Tuning a nanobody against a phage tail assembly chaperone

The target is a tail assembly chaperone from Caudoviricetes, the tailed phages. The site combines largely hydrophobic strand residues with neighboring loops rich in charged and polar side chains.

Target sequence, possibly one domain of the protein: MERKTTITIGDTEYEAQLARVKETHLGYEDHGIFSLNIAFEGVHGSWGQGTGHRIIESPEAMFHWVKLLVSFFGSYAKWEDIAGKECFVLREGFSGPIVGLVSKVKDEALLFSEISAQIVAAEEAKS

Starting nanobody: QVQLVESGGGLVQPGGSLRLSCAASGFTYLRALIKYKGWFRQAPGQGLEAVAAISADGGTTYYADSVKGRFTISRDNSKNTLYLQMNSLRAEDTAVYYCAASFSDGLLNPDEYDYWGQGTLVTVSS

In silico complex, binder last:
């Protein structure tokens, strides 16, 4: 049984698991929805889990999701370069959805709720 | 930037002692995720050899047979520092010593270690 590893960010405790980007999706999926998804796999075990499809049909969603994810995985990287990169995926509770990432290289966290909050803030600044 | 930096190497006579230190920086989030820390060494012209390892909670230590009873691995989590106390040094302990950290149960297996320092030279000679 894999040992539980946890990390606290703000007031929230997350389960963290080492993962590798297996594949990425940015564009139209089979259902005709323009979306973003990153599929992860275990570095030390056999598992796979995607981030879930993020609908990115607004300029602010496109900018924040794409730029922040690319920047998280590297400097001057392209979307296509993030496949094969390693990081920690974060979950709230056992077997929950992936809600964030921690970088092995930059020692940075990227919480998906913070991406959503930045999108909202940017849209409000334009109104 | 994540870094491990060794210090404390130098020239010492057989039977002498040295204490190596390994300072870690840039481990704000990643510190909670490290499970093992270790010391490895490489003598000139030789392969990498495990020396000692310690679990992050300090409850478990491992030593190579060649150093048991002479070397002690320890840590100070408040200073984010790993130590190797080397006593009763012998000529065959001459090597570059590396500090390493692992997100897994690394034990004495160098392939399981994710971060490595640049090394510090220890020379044991008359």

The structures here are computed rather than measured, so every effect on binding is a prediction. Each candidate mutates the reference, meaning the best nanobody so far, and is compared with it. Residues are numbered sequentially along each chain, not by an antibody scheme.

1. What happens when Tyr29 goes to Arg and Lys35 to Asn? In the binder's CDR1 loop, Tyr29 rests against target Ile7, Ile9, Asp107, Glu108 and Ala109 and makes a backbone hydrogen bond to Asp107, while Lys35 grazes target Thr5. The pair is predicted to impair binding. No reliable pose emerges, and the two mutations' effects cannot be separated.

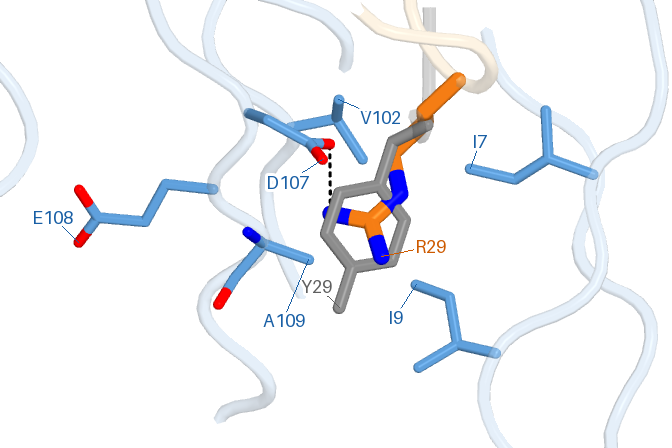
Tyr29 to Arg, with the old side chain gray, the new one orange, and target residues including Ile7, Ile9 and Asp107 blue. Throughout, dashed lines are the polar contacts of just the one model drawn; the text goes by what most predictions agree on, which may be fewer bonds.

2. How about Tyr29 to Asn with Tyr115 to Phe? Tyr29 covers the patch around target Ile7 and Ile9, and Tyr115, in CDR3, hydrogen-bonds to the backbone of target Lys104. The predicted effect is negative. The pose is uncertain, and losing either the first residue's ring or the second's hydroxyl could be responsible.

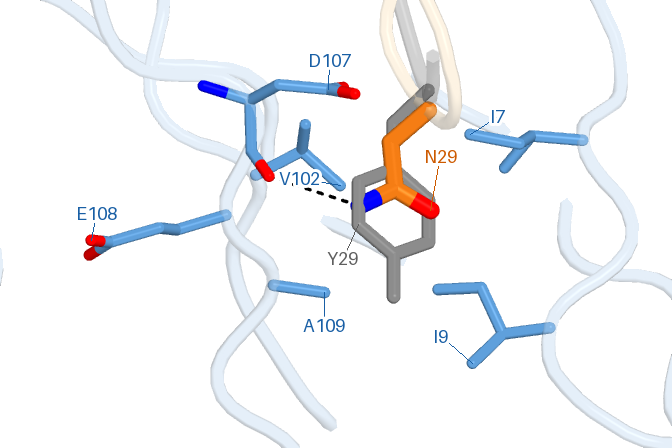
Tyr29 to Asn beside target Ile7, Ile9 and Ala109.

3. What does Tyr29 to Arg do alone? Replacing just the ring that lies on the target's isoleucines is predicted to impair binding. There is no dependable pose to inspect, but a flexible, charged side chain is probably a poor substitute on this partly hydrophobic surface.

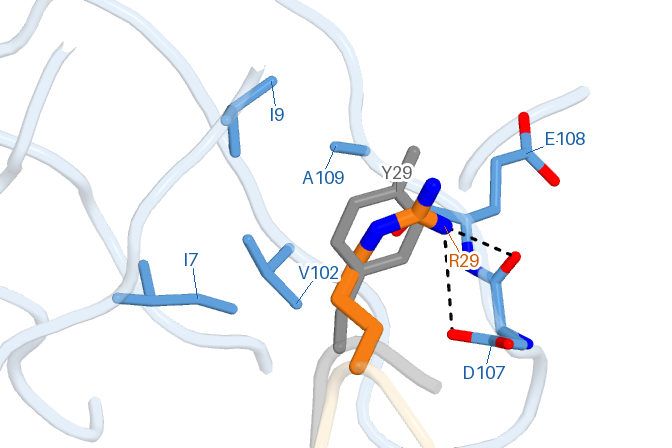
Tyr29 to Arg among target Ile7, Ile9, Val102 and Asp107.

4. What follows from Phe27 to Arg plus Glu112 to Arg? Phe27, in CDR1, only brushes target Asp107, and Glu112, in CDR3, has no lasting partner on the target. This candidate is predicted to impair binding, so the starting design remains the reference. Its placement is unresolved, and the sparse original contacts do not explain the loss.

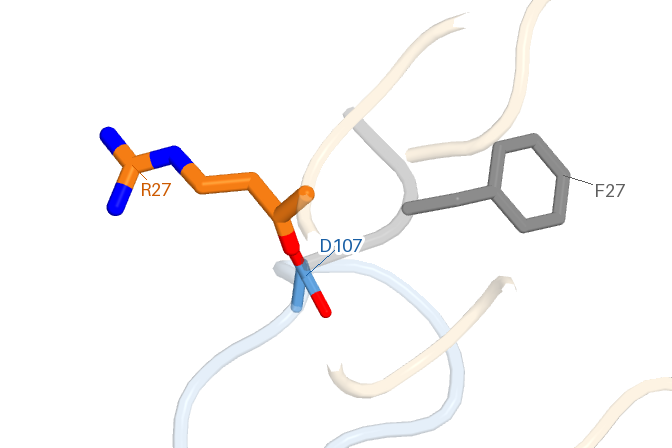
Phe27 to Arg near target Asp107.

5. How do Leu30 to Gln and Lys35 to Ser fare together? In CDR1, Leu30 leans on target Phe88, Lys104 and Asp107, with a backbone hydrogen bond to Asp107, while Lys35 just reaches target Thr5. The predicted effect is positive, and this candidate becomes the reference. Gln30 stays bonded to target Asp107 and adds hydrogen bonds to the backbone of Ser103, Lys104 and Lys106. Ser35 meets target Arg3, and binder Leu33 trades target Thr5 for Ile7 and Val102. Glutamine's amide plausibly suits the loop's exposed backbone, though either mutation may contribute.

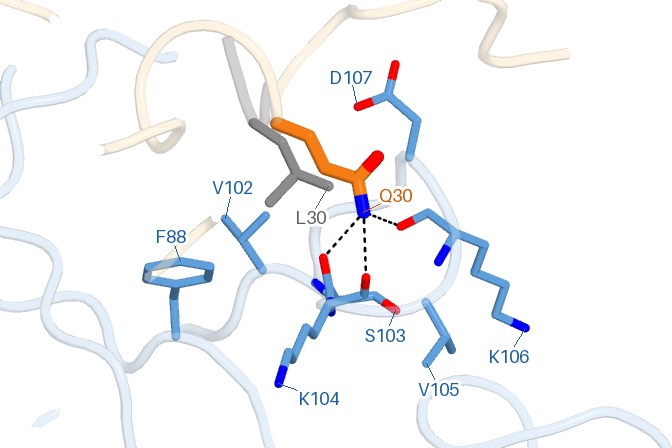
Leu30 to Gln with target Phe88 and the stretch from Val102 to Asp107.

6. What if Tyr29 goes to Lys and Gln30 to Trp? Here Tyr29 contacts target Ile9 and Asp107 through Ala109, while Gln30 bonds to the target loop's backbone. The combination is predicted to impair binding severely. With no trustworthy pose, the cause is open, although the earlier substitutions at position 29 cast suspicion on the lysine.

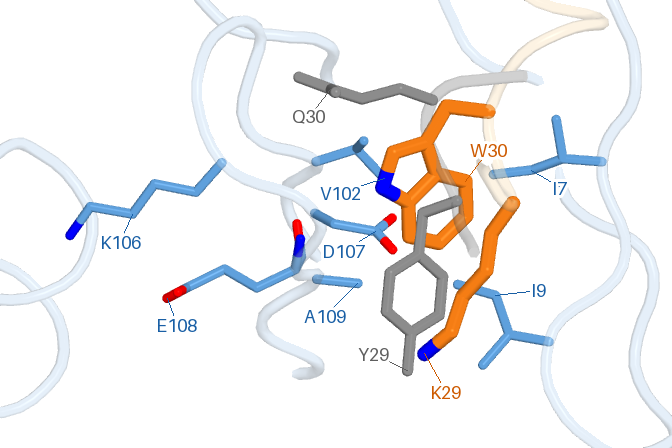
Gln30 to Trp and Tyr29 to Lys near target Ile7, Ile9, Lys106 and Asp107.

7. Does Ser104 to Asp make a difference? This serine in the binder's CDR3 has no consistent contact with the target. The mutation is predicted to improve binding and joins the reference. Binder Asp104 settles against target Leu18 and His44 and hydrogen-bonds to the histidine. Its carboxylate, reaching farther than serine's hydroxyl, seems to extend the interface.

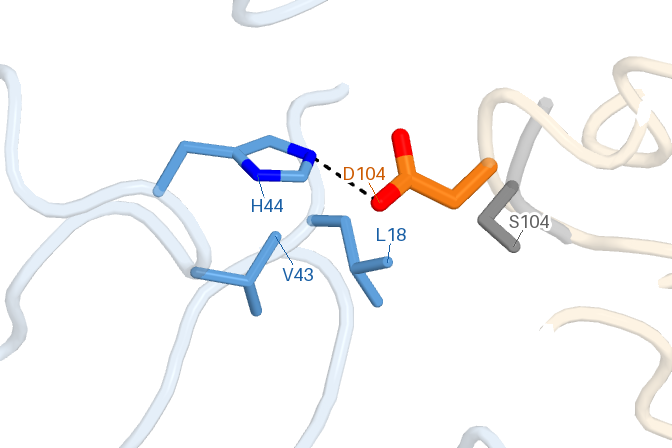
Ser104 to Asp with target Leu18, Val43 and His44.

8. How does Gln30 to Asn compare? Gln30 hydrogen-bonds to the backbone of target Ser103, Lys104 and Lys106, and asparagine offers the same amide group. The predicted effect is strongly negative. The modelled complex is unreliable, but a likely explanation is reach: with one methylene fewer, the amide may fall short of the loop.

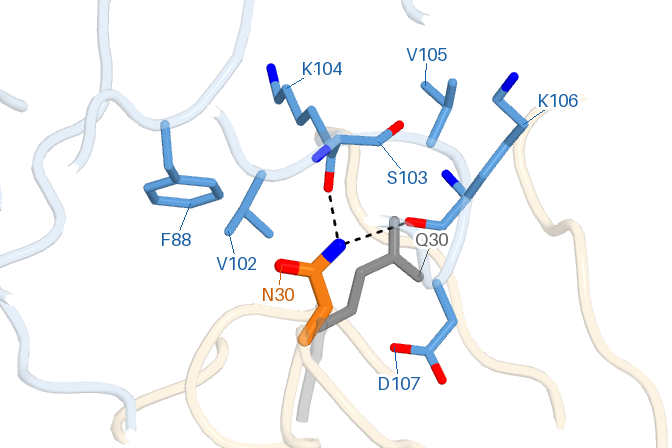
Gln30 to Asn beside target Ser103, Lys104, Lys106 and Asp107.

9. What comes of Tyr29 to Arg with Ala56 to Ser? Tyr29 spans the target's Ile7, Ile9 and Asp107 through Ala109, while Ala56, in CDR2, skims target Arg3. This pair is predicted to impair binding greatly. Arg29 forms a salt bridge with target Asp107 and touches Ile7, Val102 and Ala109, but Ser56 finds no stable partner. Binder Phe27 gains contact with target Lys106, while binder residues 28 to 30 lose their backbone hydrogen bonds to Asp107. The salt bridge apparently cannot repay that disruption, though Ser56 may share the blame.

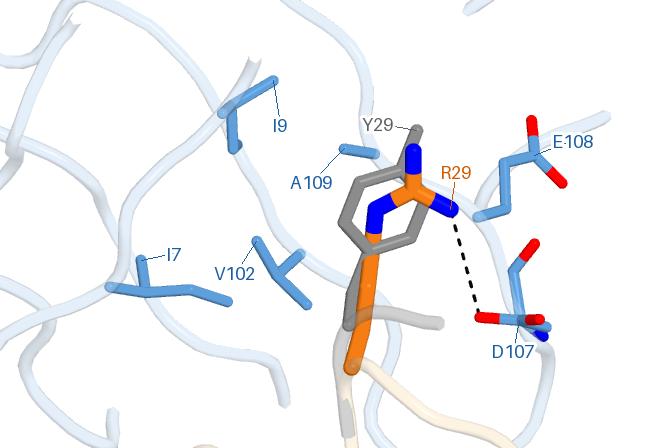
Tyr29 to Arg with target Ile7, Val102, Asp107 and Ala109.

10. And Tyr29 to Asn by itself? The tyrosine again starts out against both the target's isoleucines and its Asp107 region. The predicted effect is sharply negative. Asn29 retains contact only with target Ile7, and both it and binder Gln30 lose their backbone bonds to target Asp107. This suggests that the ring fills the patch and also holds CDR1 in position.

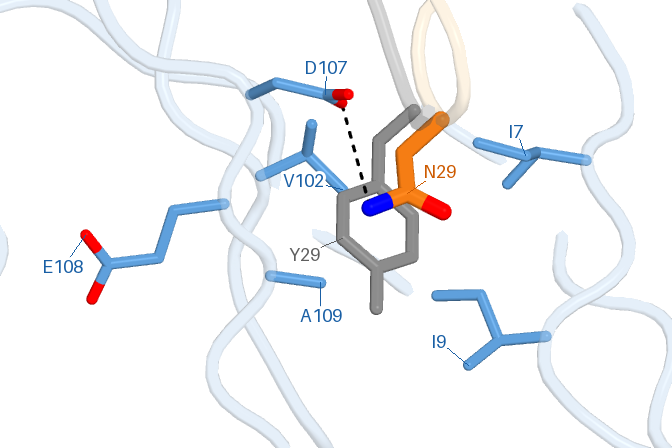
Tyr29 to Asn among target Ile7, Ile9, Asp107 and Glu108.

11. What is the effect of Gly26 to Glu? This CDR1 glycine makes only glancing contact with target Asp107. The mutation is predicted to impair binding by a wide margin. Glu26 has no persistent target contact, and binder Gln30 stops resting against target Asp107. So small a shift hardly explains the result, which may reflect charge repulsion or the loss of glycine's backbone freedom.

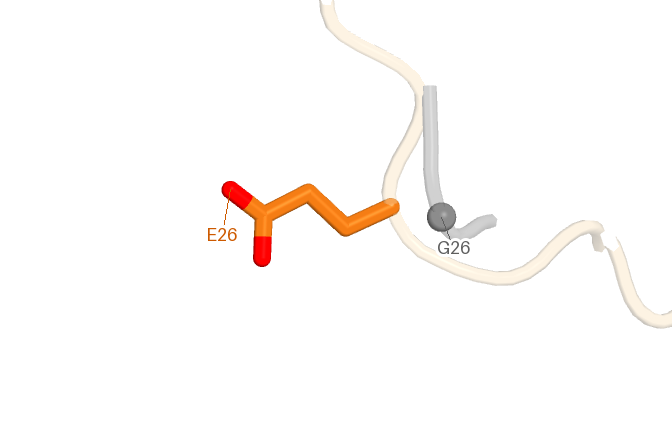
Gly26 to Glu, with no target residue near enough to be drawn.

12. Where do Ile34 to Lys and Ser35 to Asn lead? Both CDR1 residues sit by target Arg3, which Ile34 touches lightly and Ser35 more fully. The predicted effect is strongly negative. No clear binding arrangement emerges. A lysine near the target's arginine could be repelled, but neither mutation is tested alone.

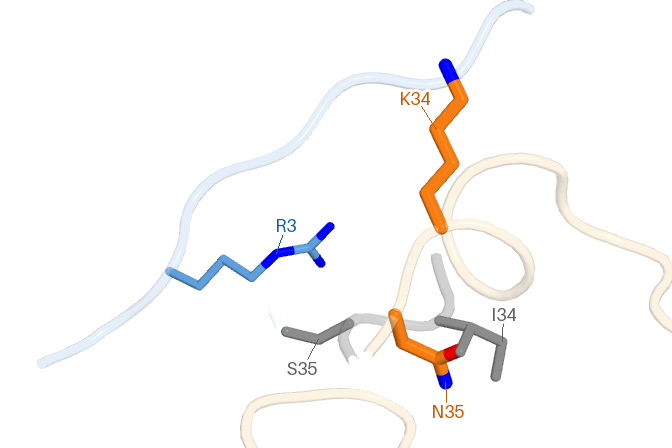
Ser35 to Asn and Ile34 to Lys near target Arg3, with the candidate laid onto the reference's pose.

13. What about Leu33 to Trp? This CDR1 leucine nestles among target Ile7, Phe88 and Val102. The swap is predicted to impair binding severely. It yields no credible pose, perhaps because the rigid indole is too large for a space that accommodates leucine.

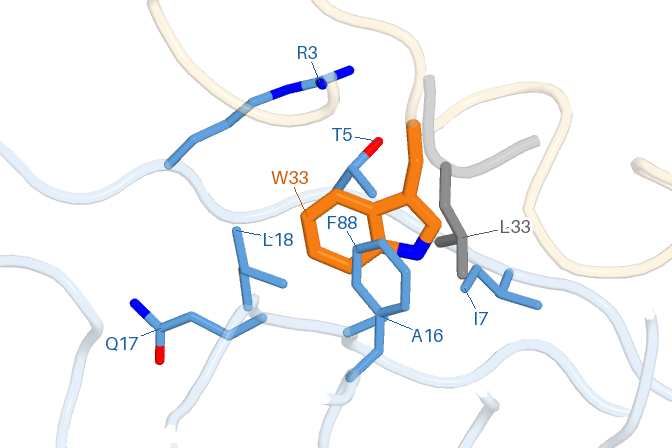
Leu33 to Trp among target Thr5, Ile7, Ala16 and Phe88.

14. How does Gln30 to Trp behave on its own? Gln30 bonds to the backbone of target Ser103, Lys104 and Lys106 and lies against Asp107. The mutation is predicted to improve binding, making this candidate the reference. Trp30 keeps the hydrogen bonds to target Ser103 and Asp107 and stretches along Lys104 through Asp107. Binder Tyr29 gains contact with target Val102, while binder Tyr115 loses its bond to target Lys104. The indole probably succeeds by combining a hydrogen bond donor with a broad surface. That points toward Lys29 as the problem in candidate 6, although that candidate also lacks binder Asp104.

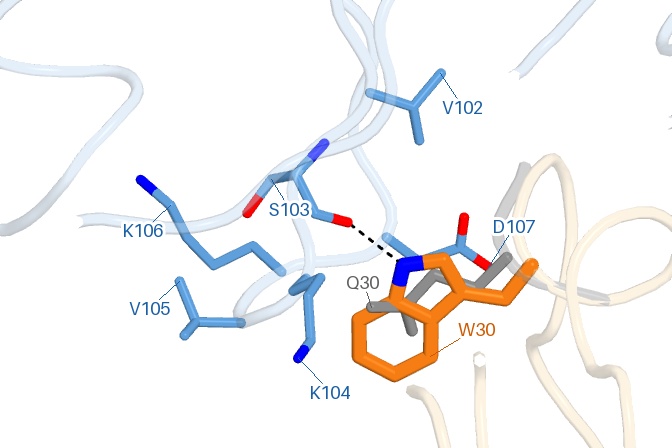
Gln30 to Trp alongside target Val102 through Asp107.

15. What results from Trp30 to Tyr with Asp105 to Gln? Trp30 lines the target loop from Ser103 to Asp107, and binder Asp105, in CDR3, now hydrogen-bonds to target His44. The predicted effect is heavily negative, and the reference stands. Tyr30 touches only target Asp107, while Gln105 contacts target His44 without the hydrogen bond. Either loss could account for the decline.

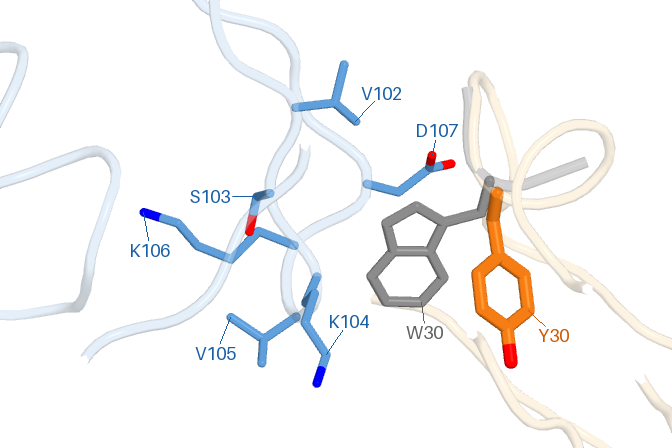
Trp30 to Tyr alongside target Val102 through Asp107.

The best design overall is candidate 14, which is predicted to bind far better than the start. It carries Leu30 to Trp, Lys35 to Ser and Ser104 to Asp.

Final nanobody: QVQLVESGGGLVQPGGSLRLSCAASGFTYWRALISYKGWFRQAPGQGLEAVAAISADGGTTYYADSVKGRFTISRDNSKNTLYLQMNSLRAEDTAVYYCAASFDDGLLNPDEYDYWGQGTLVTVSS

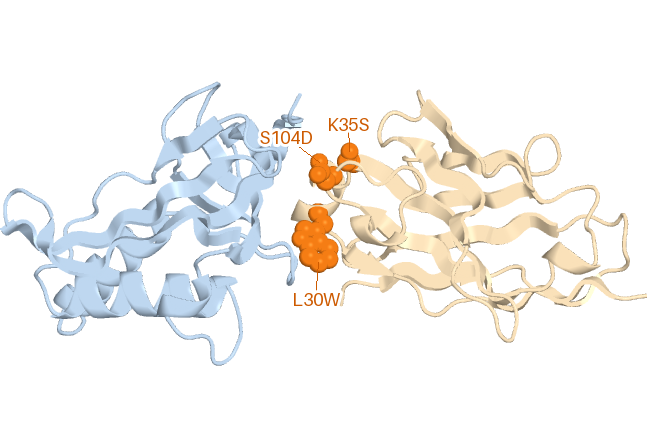
The whole final complex, with the target pale blue, the binder pale orange and the side chains that differ from the start as orange spheres.

The predictions favor an interface built around CDR1, with the backbone of binder residues 28 to 30 bonded to target Asp107. At position 29 they favor tyrosine over target Ile7, Ile9 and Ala109, and at position 33 leucine against target Ile7, Phe88 and Val102. Position 30 appears to do best with a side chain that can hydrogen-bond to the backbone of target Ser103: glutamine serves, and tryptophan, with its broader packing, ranks higher. Binder Ser35 fits beside target Arg3, though its own contribution is not isolated.

In CDR3, the predictions favor aspartate at position 104, facing target His44. The best model also has binder Asp105 bonded to that histidine, binder Phe103 against target Phe88 and Lys104, and binder Asp114 in a salt bridge with that lysine.

The changes to avoid, on these predictions, are charged or small polar residues at binder position 29, asparagine at 30, tryptophan at 33 and glutamate at 26. Added positive charge at 27, 34 or 112 also looks unfavorable, though that evidence comes only from paired mutations.